The target was a bacterial cytoplasmic protein.

Target sequence: MSGPILSVKFFQTEAGNEPVRDILRDLPPEDRKIIGTDIKEVQFGWPLGMPLVRKIEKDLWEVRSHLERRIFRVLYTVVDNQMVLLHAFIKKSQGTPRHDLEIARTRKNKL

Starting binder sequence: MDAIERRILELMEKYPGYRDAIRNFLRALREARRSGSATDADMMRKFFPLRRAAYDDPKAVRDGVDLFYMTFKPAFERSNFGFLFDQ

Backbone model:
Amino acid sequence: MSGPILSVKFFQTEAGNEPVRDILRDLPPEDRKIIGTDIKEVQFGWPLGMPLVRKIEKDLWEVRSHLERRIFRVLYTVVDNQMVLLHAFIKKSQGTPRHDLEIARTRKNKL
Amino acid sequence: MDAIERRILELMEKYPGYRDAIRNFLRALREARRSGSATDADMMRKFFPLRRAAYDDPKAVRDGVDLFYMTFKPAFERSNFGFLFDQ
């Protein structure tokens, strides 16, 4: 087995911004390392499920990274063997908040 | 003995509950170094069972991720995710 099953891509807005990259860059280094390791596990182990990955709906999944006090969420889709990172947030409740879900859906529909 | 193997042995001592998983990774690392043919992808796949065993253990998560970074830093630096490991 030689390479990852998925490549990874940050969603890019029409203006050229990469919101997930920006969110990750603003985290403390130790948190970024946890999230990066978890994303690599998805790349090499896809498909997979709980506890690391939750399927939200058709073509929408989230990576669940345990930071010290919170679970960090990265919403993504898979297109042509690319894991496209759509949106990232820290969850305050069990479900995926409606706002964050709509952001991810909107970005997914622009692919 | 290099820094990565030394760290793995330290973690086996620190985390007796994960000793078998850590030992399995150490064995795989030594075999890859002896053979000279294992890719970073091969080695990452052998690390993930260790990460999974400690998935929701906050005491072990930080140390396990630091080991992953230590082991695979050059592969991360060559990817879109190199910035994740900047200090």
């Amino acid at each position: 087995m030689s390479g990852p099953i998925l490549s990874v891509k940050f969603f890019q807005t029409e203006a050229g911004n990469e919101p997930v990259r920006d969110i990750l860059r603003d985290l403390p280094p130790e948190d970024r390392k946890i999230i990066g390791t978890d994303i690599k596990e998805v790349q090499f182990g896809w498909p997979l499920g709980m506890p690391l990955v939750r399927k939200i709906e058709k073509d929408l999944w989230e990576v669940r990274s345990h930071l010290e006090r919170r679970i960090f969420r990265v919403l993504y889709t898979v297109v042509d063997n690319q894991m496209v990172l759509l949106h990232a947030f820290i969850k305050k409740s069990q479900g995926t908040p409606r706002h964050d879900l709509e952001i991810a859906r909107t970005r997914k529909n622009k692919l | 003995m290099d820094a990565i193997e030394r760290r793995i042995l330290e973690l086996m001592e620190k985390y007796p509950g994960y000793r078998d998983a850590i030992r399995n990774f150490l064995r795989a690392l030594r075999e890859a170094r002896r053979s000279g043919s294992a890719t970073d992808a091969d080695m990452m796949r052998k690390f993930f069972p260790l990460r999974r065993a400690a998935y929701d253990d906050p005491k072990a998560v930080r140390d396990g991720v630091d080991l992953f970074y230590m082991t695979f830093k050059p592969a991360f630096e060559r990817s879109n995710f190199g910035f994740l490991f900047d200090q």

Nothing was measured in a lab: every structure and outcome here is a computer prediction.

## Glutamate at 66

With the starting binder as parent, the first variant had glutamate in place of Asp66, which only grazed the target's Lys33. Predicted affinity stayed about the same, and the parent was kept. The longer side chain formed a salt bridge with Lys33, but the binder's Asp86 lost a backbone hydrogen bond to target Arg32, possibly offsetting the gain.

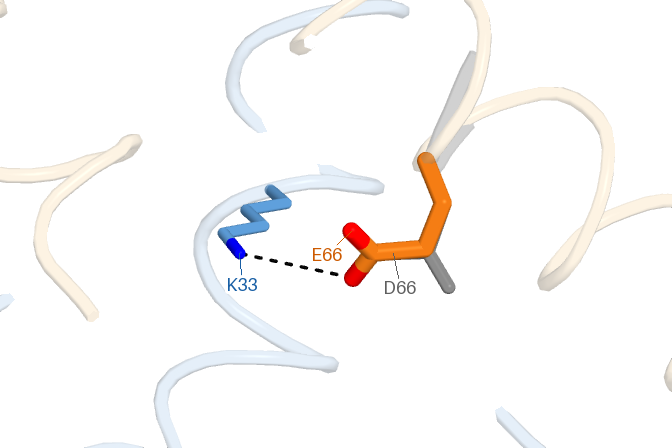
Glutamate (new side chain, orange) in place of Asp66 (old side chain, gray), beside Lys33 (target, blue). Each close-up shows one of several predicted models, with close polar atoms joined by dashes; the discussion ignores those that don't recur across predictions.

## Alanine at 65, tryptophan at 85

This variant combined alanine in place of Val65, which rested against target Lys33 and Ile34, with tryptophan in place of Phe85, which touched Lys33. The pair greatly helped predicted binding, and the variant became the parent.

Alanine kept both of valine's contacts, while tryptophan reached target Thr37 as well as Lys33. Elsewhere, the binder's Arg51 met Thr37, and its Tyr55 and Pro58 made new contacts with target His66. A smaller residue may have let the helix settle closer, or a larger ring may have covered more surface, but neither substitution was tested alone.

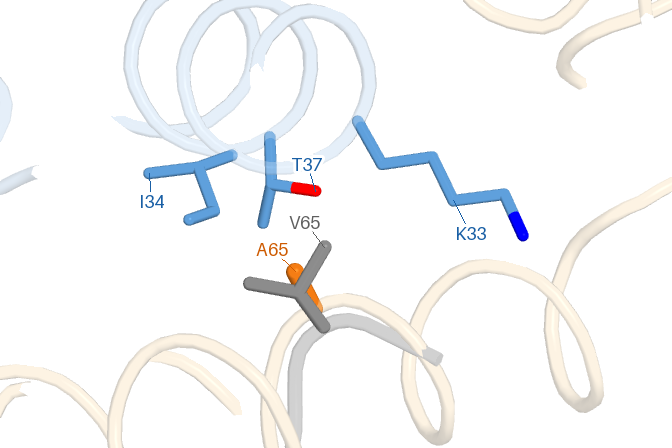
Alanine in place of Val65, with target Lys33, Ile34 and Thr37.

## Tryptophan at 62

Tryptophan went in place of Arg62, a fourth-helix residue lying against target Glu30. This was expected to weaken binding and was dropped. The ring touched Glu30 and target Ile34, while binder Pro58 lost contact with target Glu68. The extra packing probably could not replace a positive charge beside an acidic residue.

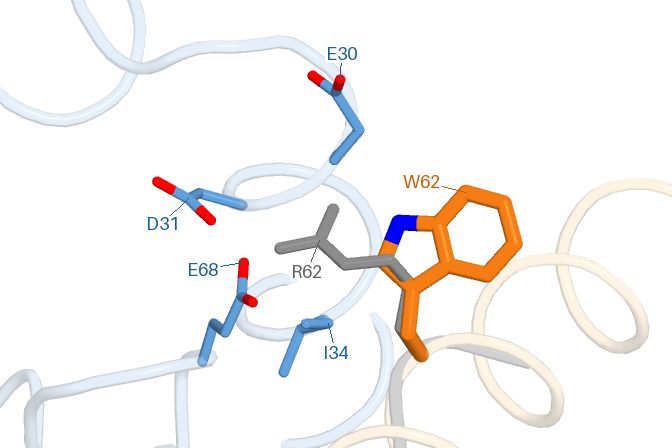
Tryptophan in place of Arg62, with target Glu30, Asp31, Ile34 and Glu68.

## Aspartate at 79, phenylalanine at 84

The binder's tail received aspartate in place of Ser79, which brushed target Lys40, and phenylalanine in place of Leu84, which sat against target Leu24 and Arg32. Predicted affinity hardly moved, so the parent stayed.

Aspartate formed a salt bridge with Lys40, and phenylalanine added target Phe10 and Gly36 to leucine's contacts. However, binder Phe81 lost its own contact with Phe10, so the variant may simply have traded some interactions for others.

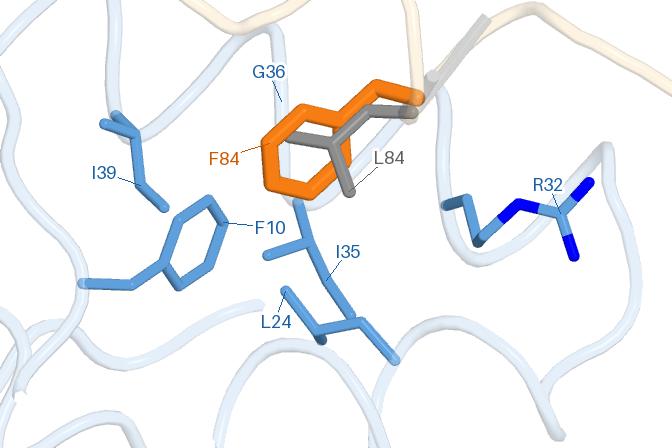
Phenylalanine in place of Leu84, with target Phe10, Leu24, Arg32 and Gly36.

## Tryptophan at 42, lysine at 48

The third helix took tryptophan in place of Asp42, which skimmed target Met1, and lysine in place of Phe48, which lay across target Lys40, Glu41 and Phe44. The change badly hurt modelled binding and was discarded.

Tryptophan found no lasting contact, and lysine only just reached Glu41. Losing the packing of Phe48 is a plausible cause, although the two substitutions were not separated.

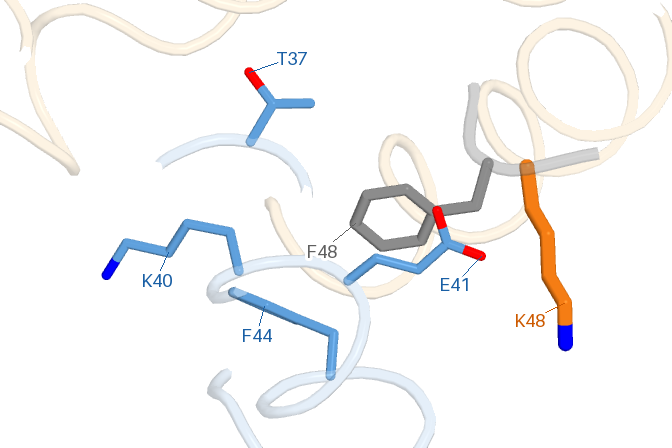
Lysine in place of Phe48, with target Thr37, Lys40, Glu41 and Phe44.

## Serine at 56

Next came serine in place of Asp56, a loop residue in marginal contact with target His66. It was predicted to weaken binding and was not kept. Serine had no stable partner on the target, and neighbouring binder Tyr55 lost its backbone hydrogen bond to His66. Binder Pro58 also left target Glu68, suggesting that aspartate helped position the whole loop.

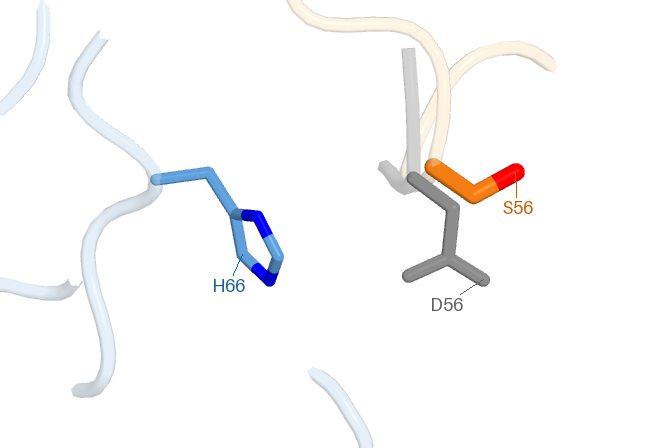
Serine in place of Asp56, near target His66.

## Methionine at 62

This variant had methionine in place of Arg62, the residue beside target Glu30. Predicted affinity went down, and arginine stayed. Methionine leaned on target Ile34 instead of Glu30. Like tryptophan, it offered hydrophobic contact at the cost of a positive charge, which again suggested that the charge mattered.

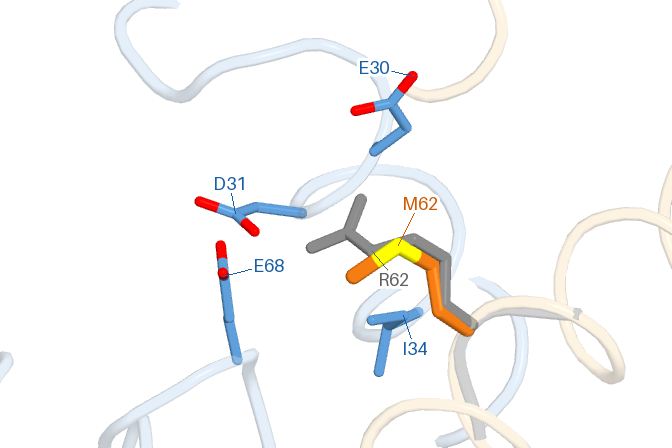
Methionine in place of Arg62, with target Glu30, Asp31, Ile34 and Glu68.

## Isoleucine at 81

In the tail, isoleucine went in place of Phe81, which occupied a hydrophobic patch formed by target Val8, Phe10, Ile39 and Leu85. The change helped predicted binding and was carried into the new parent.

Isoleucine kept Val8, Phe10 and Ile39, and exchanged Leu85 for target Lys40. Next door, binder Asn80 gained a hydrogen bond to the backbone of Val8. The compact, branched side chain may have let the tail lie closer to that strand.

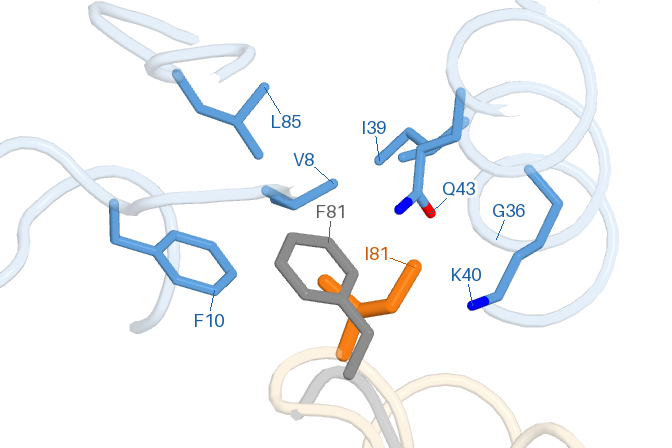
Isoleucine in place of Phe81, with target Val8, Phe10, Ile39, Lys40 and Leu85.

## Asparagine at 56, methionine at 65

Here asparagine stood in place of Asp56, at the edge of target His66, and methionine in place of Ala65, against target Lys33 and Ile34. The pair was expected to weaken binding sharply, and neither was retained.

Asparagine made no consistent contact, while methionine touched the same residues as alanine. Despite new polar contacts elsewhere, binder Arg45 let go of target Gly3 and Phe44, and binder Phe48 left target Lys40. Bulk at 65 may have shifted the binder, though removing Asp56 could also have contributed.

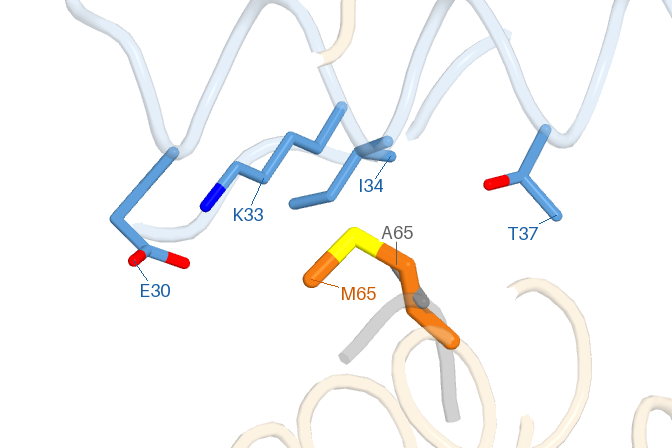
Methionine in place of Ala65, with target Glu30, Lys33, Ile34 and Thr37.

## Lysine at 52

Lysine went in place of Arg52, a third-helix residue that formed a salt bridge with target Glu41 and a hydrogen bond to the backbone of target Met50. Predicted affinity was about unchanged, and the parent stayed. Lysine made neither interaction and merely brushed target Pro51. Those bonds may have been worth little, as often happens when water competes for polar groups.

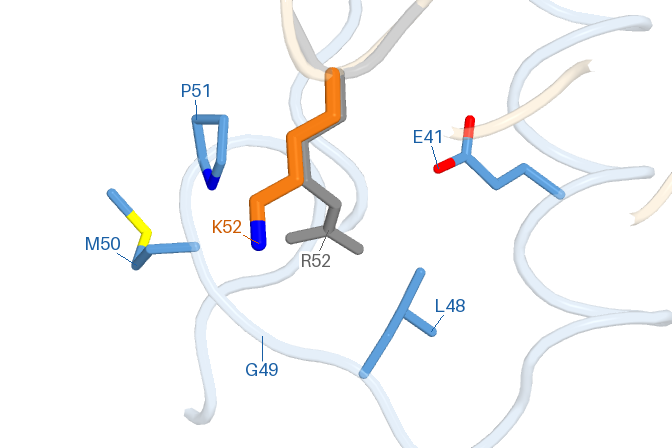
Lysine in place of Arg52, with target Glu41, Met50 and Pro51.

## Lysine at 48, methionine at 80

Lysine in place of Phe48 was now paired with methionine in place of Asn80. Phe48 had covered target Lys40, Glu41 and Phe44, and Asn80 had hydrogen-bonded with target Val8 and Arg21. The change hurt computed binding and was set aside.

Methionine traded those hydrogen bonds for packing against target Val8 and Phe10. Lysine held no steady contact, and binder Arg45 came away from target Gly3 and Phe44. Both variants carrying Lys48 had now fared poorly, which implicated the missing ring without isolating it.

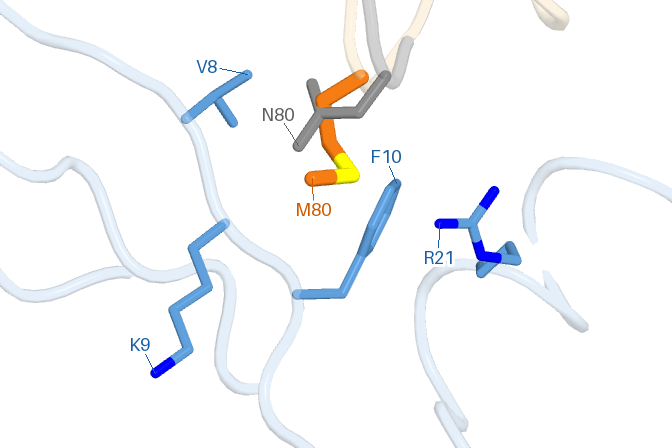
Methionine in place of Asn80, with target Val8, Lys9, Phe10 and Arg21.

## Tryptophan at 45

This variant put tryptophan in place of Arg45, which reached from the third helix to lie on target Phe44 and hydrogen-bond to the backbones of target Gly3 and Phe44. It was expected to weaken binding, so arginine remained. Tryptophan touched only target Gly45. Its rigid ring probably could not imitate arginine, whose flexible chain can bring several hydrogen-bond donors to backbone carbonyls.

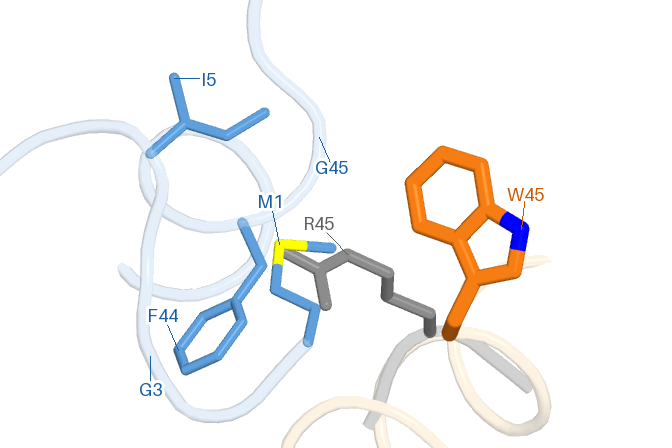
Tryptophan in place of Arg45, with target Gly3, Phe44 and Gly45.

## Arginine at 55

Arginine went in place of Tyr55, a loop residue that nestled against target Pro51, Leu52 and His66 and hydrogen-bonded with target Arg64 and His66. Predicted affinity fell, and the substitution was dropped. Only the Pro51 contact survived. The site seemed to suit tyrosine's combination of a flat ring and a hydroxyl, and a positive charge near Arg64 may have added a penalty.

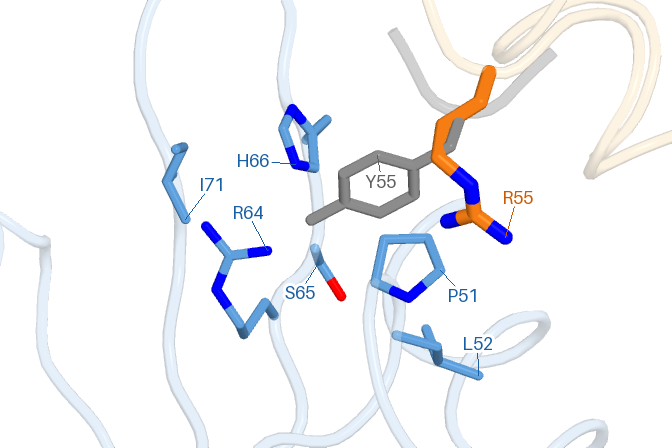
Arginine in place of Tyr55, with target Pro51, Leu52, Arg64 and His66.

## Valine at 4

The first helix received valine in place of Ile4, which had no regular contact with the target. The change was neutral for predicted binding, and the parent was kept. Valine likewise stayed out of the interface. Binder Arg45 lost its packing against target Phe44, a distant shift that the contacts did not explain.

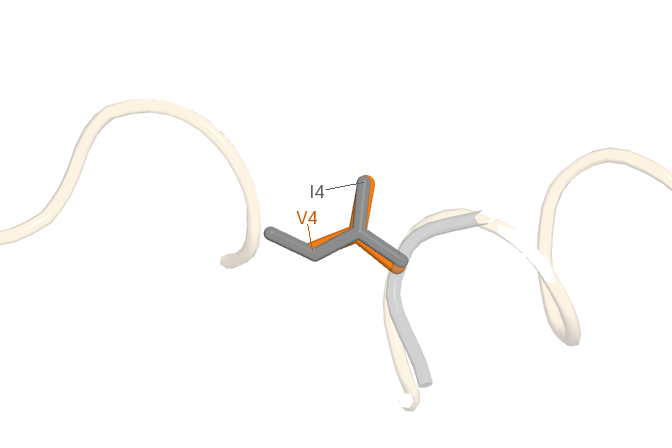
Valine in place of Ile4, with no target residue close enough to draw.

## Leucine at 65

This variant had only leucine in place of Ala65, which sat against target Lys33 and Ile34. It was expected to weaken binding greatly, and alanine stayed.

Leucine touched target Ile34 and Thr37 but no longer Lys33. As in the variant with methionine here, binder Arg45 lost target Gly3 and Phe44, and binder Phe48 lost target Lys40. The repeated pattern suggested that a large side chain at 65 acted as a wedge, disturbing the neighbouring helix's fit.

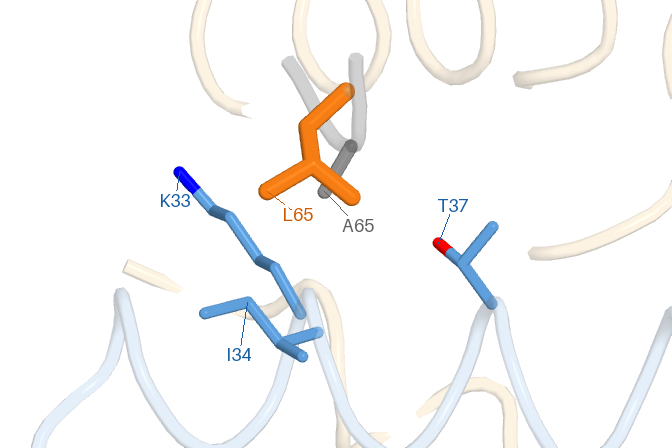
Leucine in place of Ala65, with target Lys33, Ile34 and Thr37.

## Leucine at 41, aspartate at 76

Leucine in place of Ala41, which touched target Phe44 from the third helix, came with aspartate in place of Phe76, which touched target Lys40 from the fourth. Predicted affinity stayed roughly level, and neither was adopted.

Leucine kept Phe44 and added target Ser2, while aspartate made no lasting contact and binder Arg45 lost its hold on target Gly3 and Phe44. The two effects may each have been small, or may have cancelled.

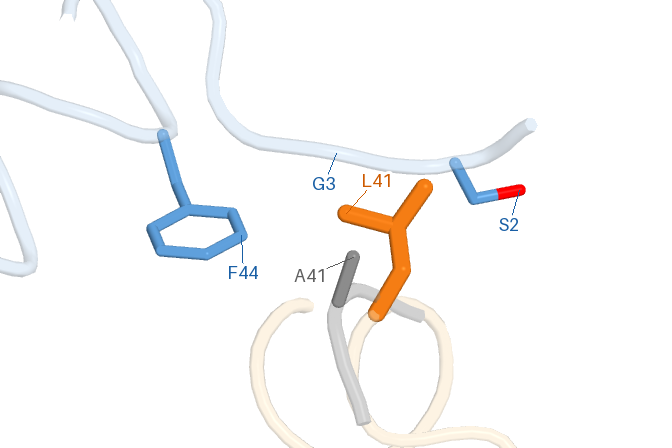
Leucine in place of Ala41, with target Ser2, Gly3 and Phe44.

## Leucine at 76

Here leucine went in place of Phe76, whose ring lay against target Lys40. The change helped modelled binding, and this variant became the parent. Leucine rested on the same lysine, and binder Asn80 lost a backbone hydrogen bond to target Arg21, so the contacts did not explain the gain. A smaller nonpolar group may simply have fitted the lysine's hydrocarbon stem better.

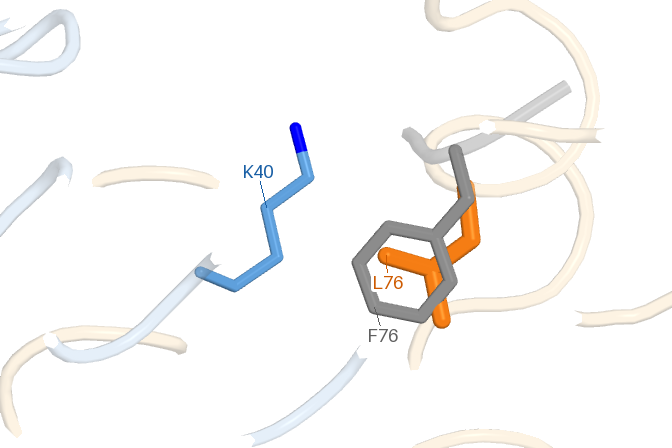
Leucine in place of Phe76, beside target Lys40.

## Tyrosine at 48

This variant had tyrosine in place of Phe48, adding a hydroxyl to the ring that spanned target Lys40, Glu41 and Phe44. It was expected to leave binding about as it was, so phenylalanine stayed. Tyrosine kept Glu41 but otherwise touched target Leu48 and Leu52. Unlike lysine, another aromatic residue apparently found enough alternative packing to compensate.

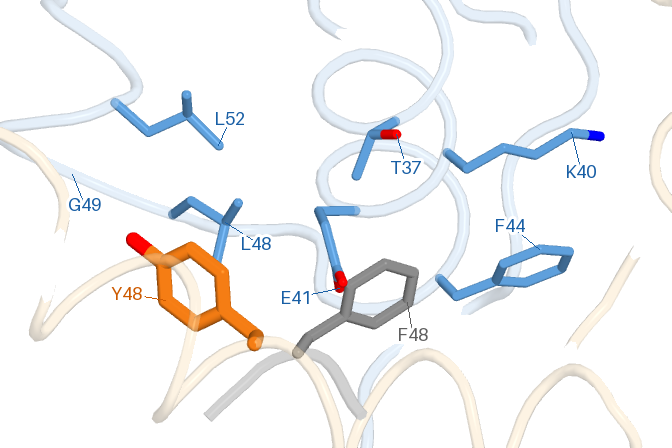
Tyrosine in place of Phe48, with target Lys40, Glu41, Phe44, Leu48 and Leu52.

## What this target wants

The best design carried alanine in place of Val65, leucine in place of Phe76, isoleucine in place of Phe81 and tryptophan in place of Phe85. Its predicted binding was far better than the starting binder's, and its interface was modelled with confidence.

Final binder sequence: MDAIERRILELMEKYPGYRDAIRNFLRALREARRSGSATDADMMRKFFPLRRAAYDDPKAVRDGADLFYMTFKPALERSNIGFLWDQ

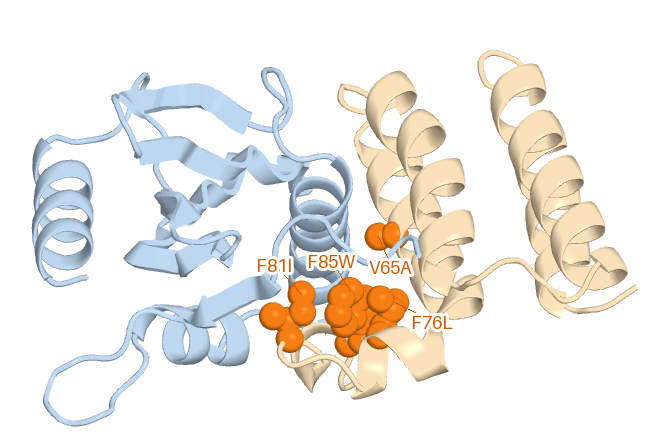
The final complex, with the target pale blue, the binder pale orange and the side chains that differ from the start as orange spheres.

The predictions favor a close fit along the target helix bearing Lys33, Ile34 and Lys40. That means a small residue such as alanine at binder position 65, leucine at 76, and an aromatic ring at 48, beside target Glu41. In the tail, they favor isoleucine at 81 on the target's Val8, Phe10 and Ile39 patch, with binder Phe83 and Leu84 covering target Leu24. Tryptophan at 85 belongs to the favored combination, though its separate contribution is unknown.

Around this packing, the predictions favor keeping the binder's Arg45 for hydrogen bonding to the target backbone, its Arg62 beside target Glu30, and its Tyr55 against target Arg64 and His66, with Asp56 apparently supporting that binder loop.

They argue against bulk at 65, hydrophobic replacements for the arginines at 45 and 62, and a positive charge in place of the ring at 55 or, probably, 48. Variants with extra salt bridges at 66 or 79 brought no predicted gain, so shape and fit appear to deserve attention before new charge pairs.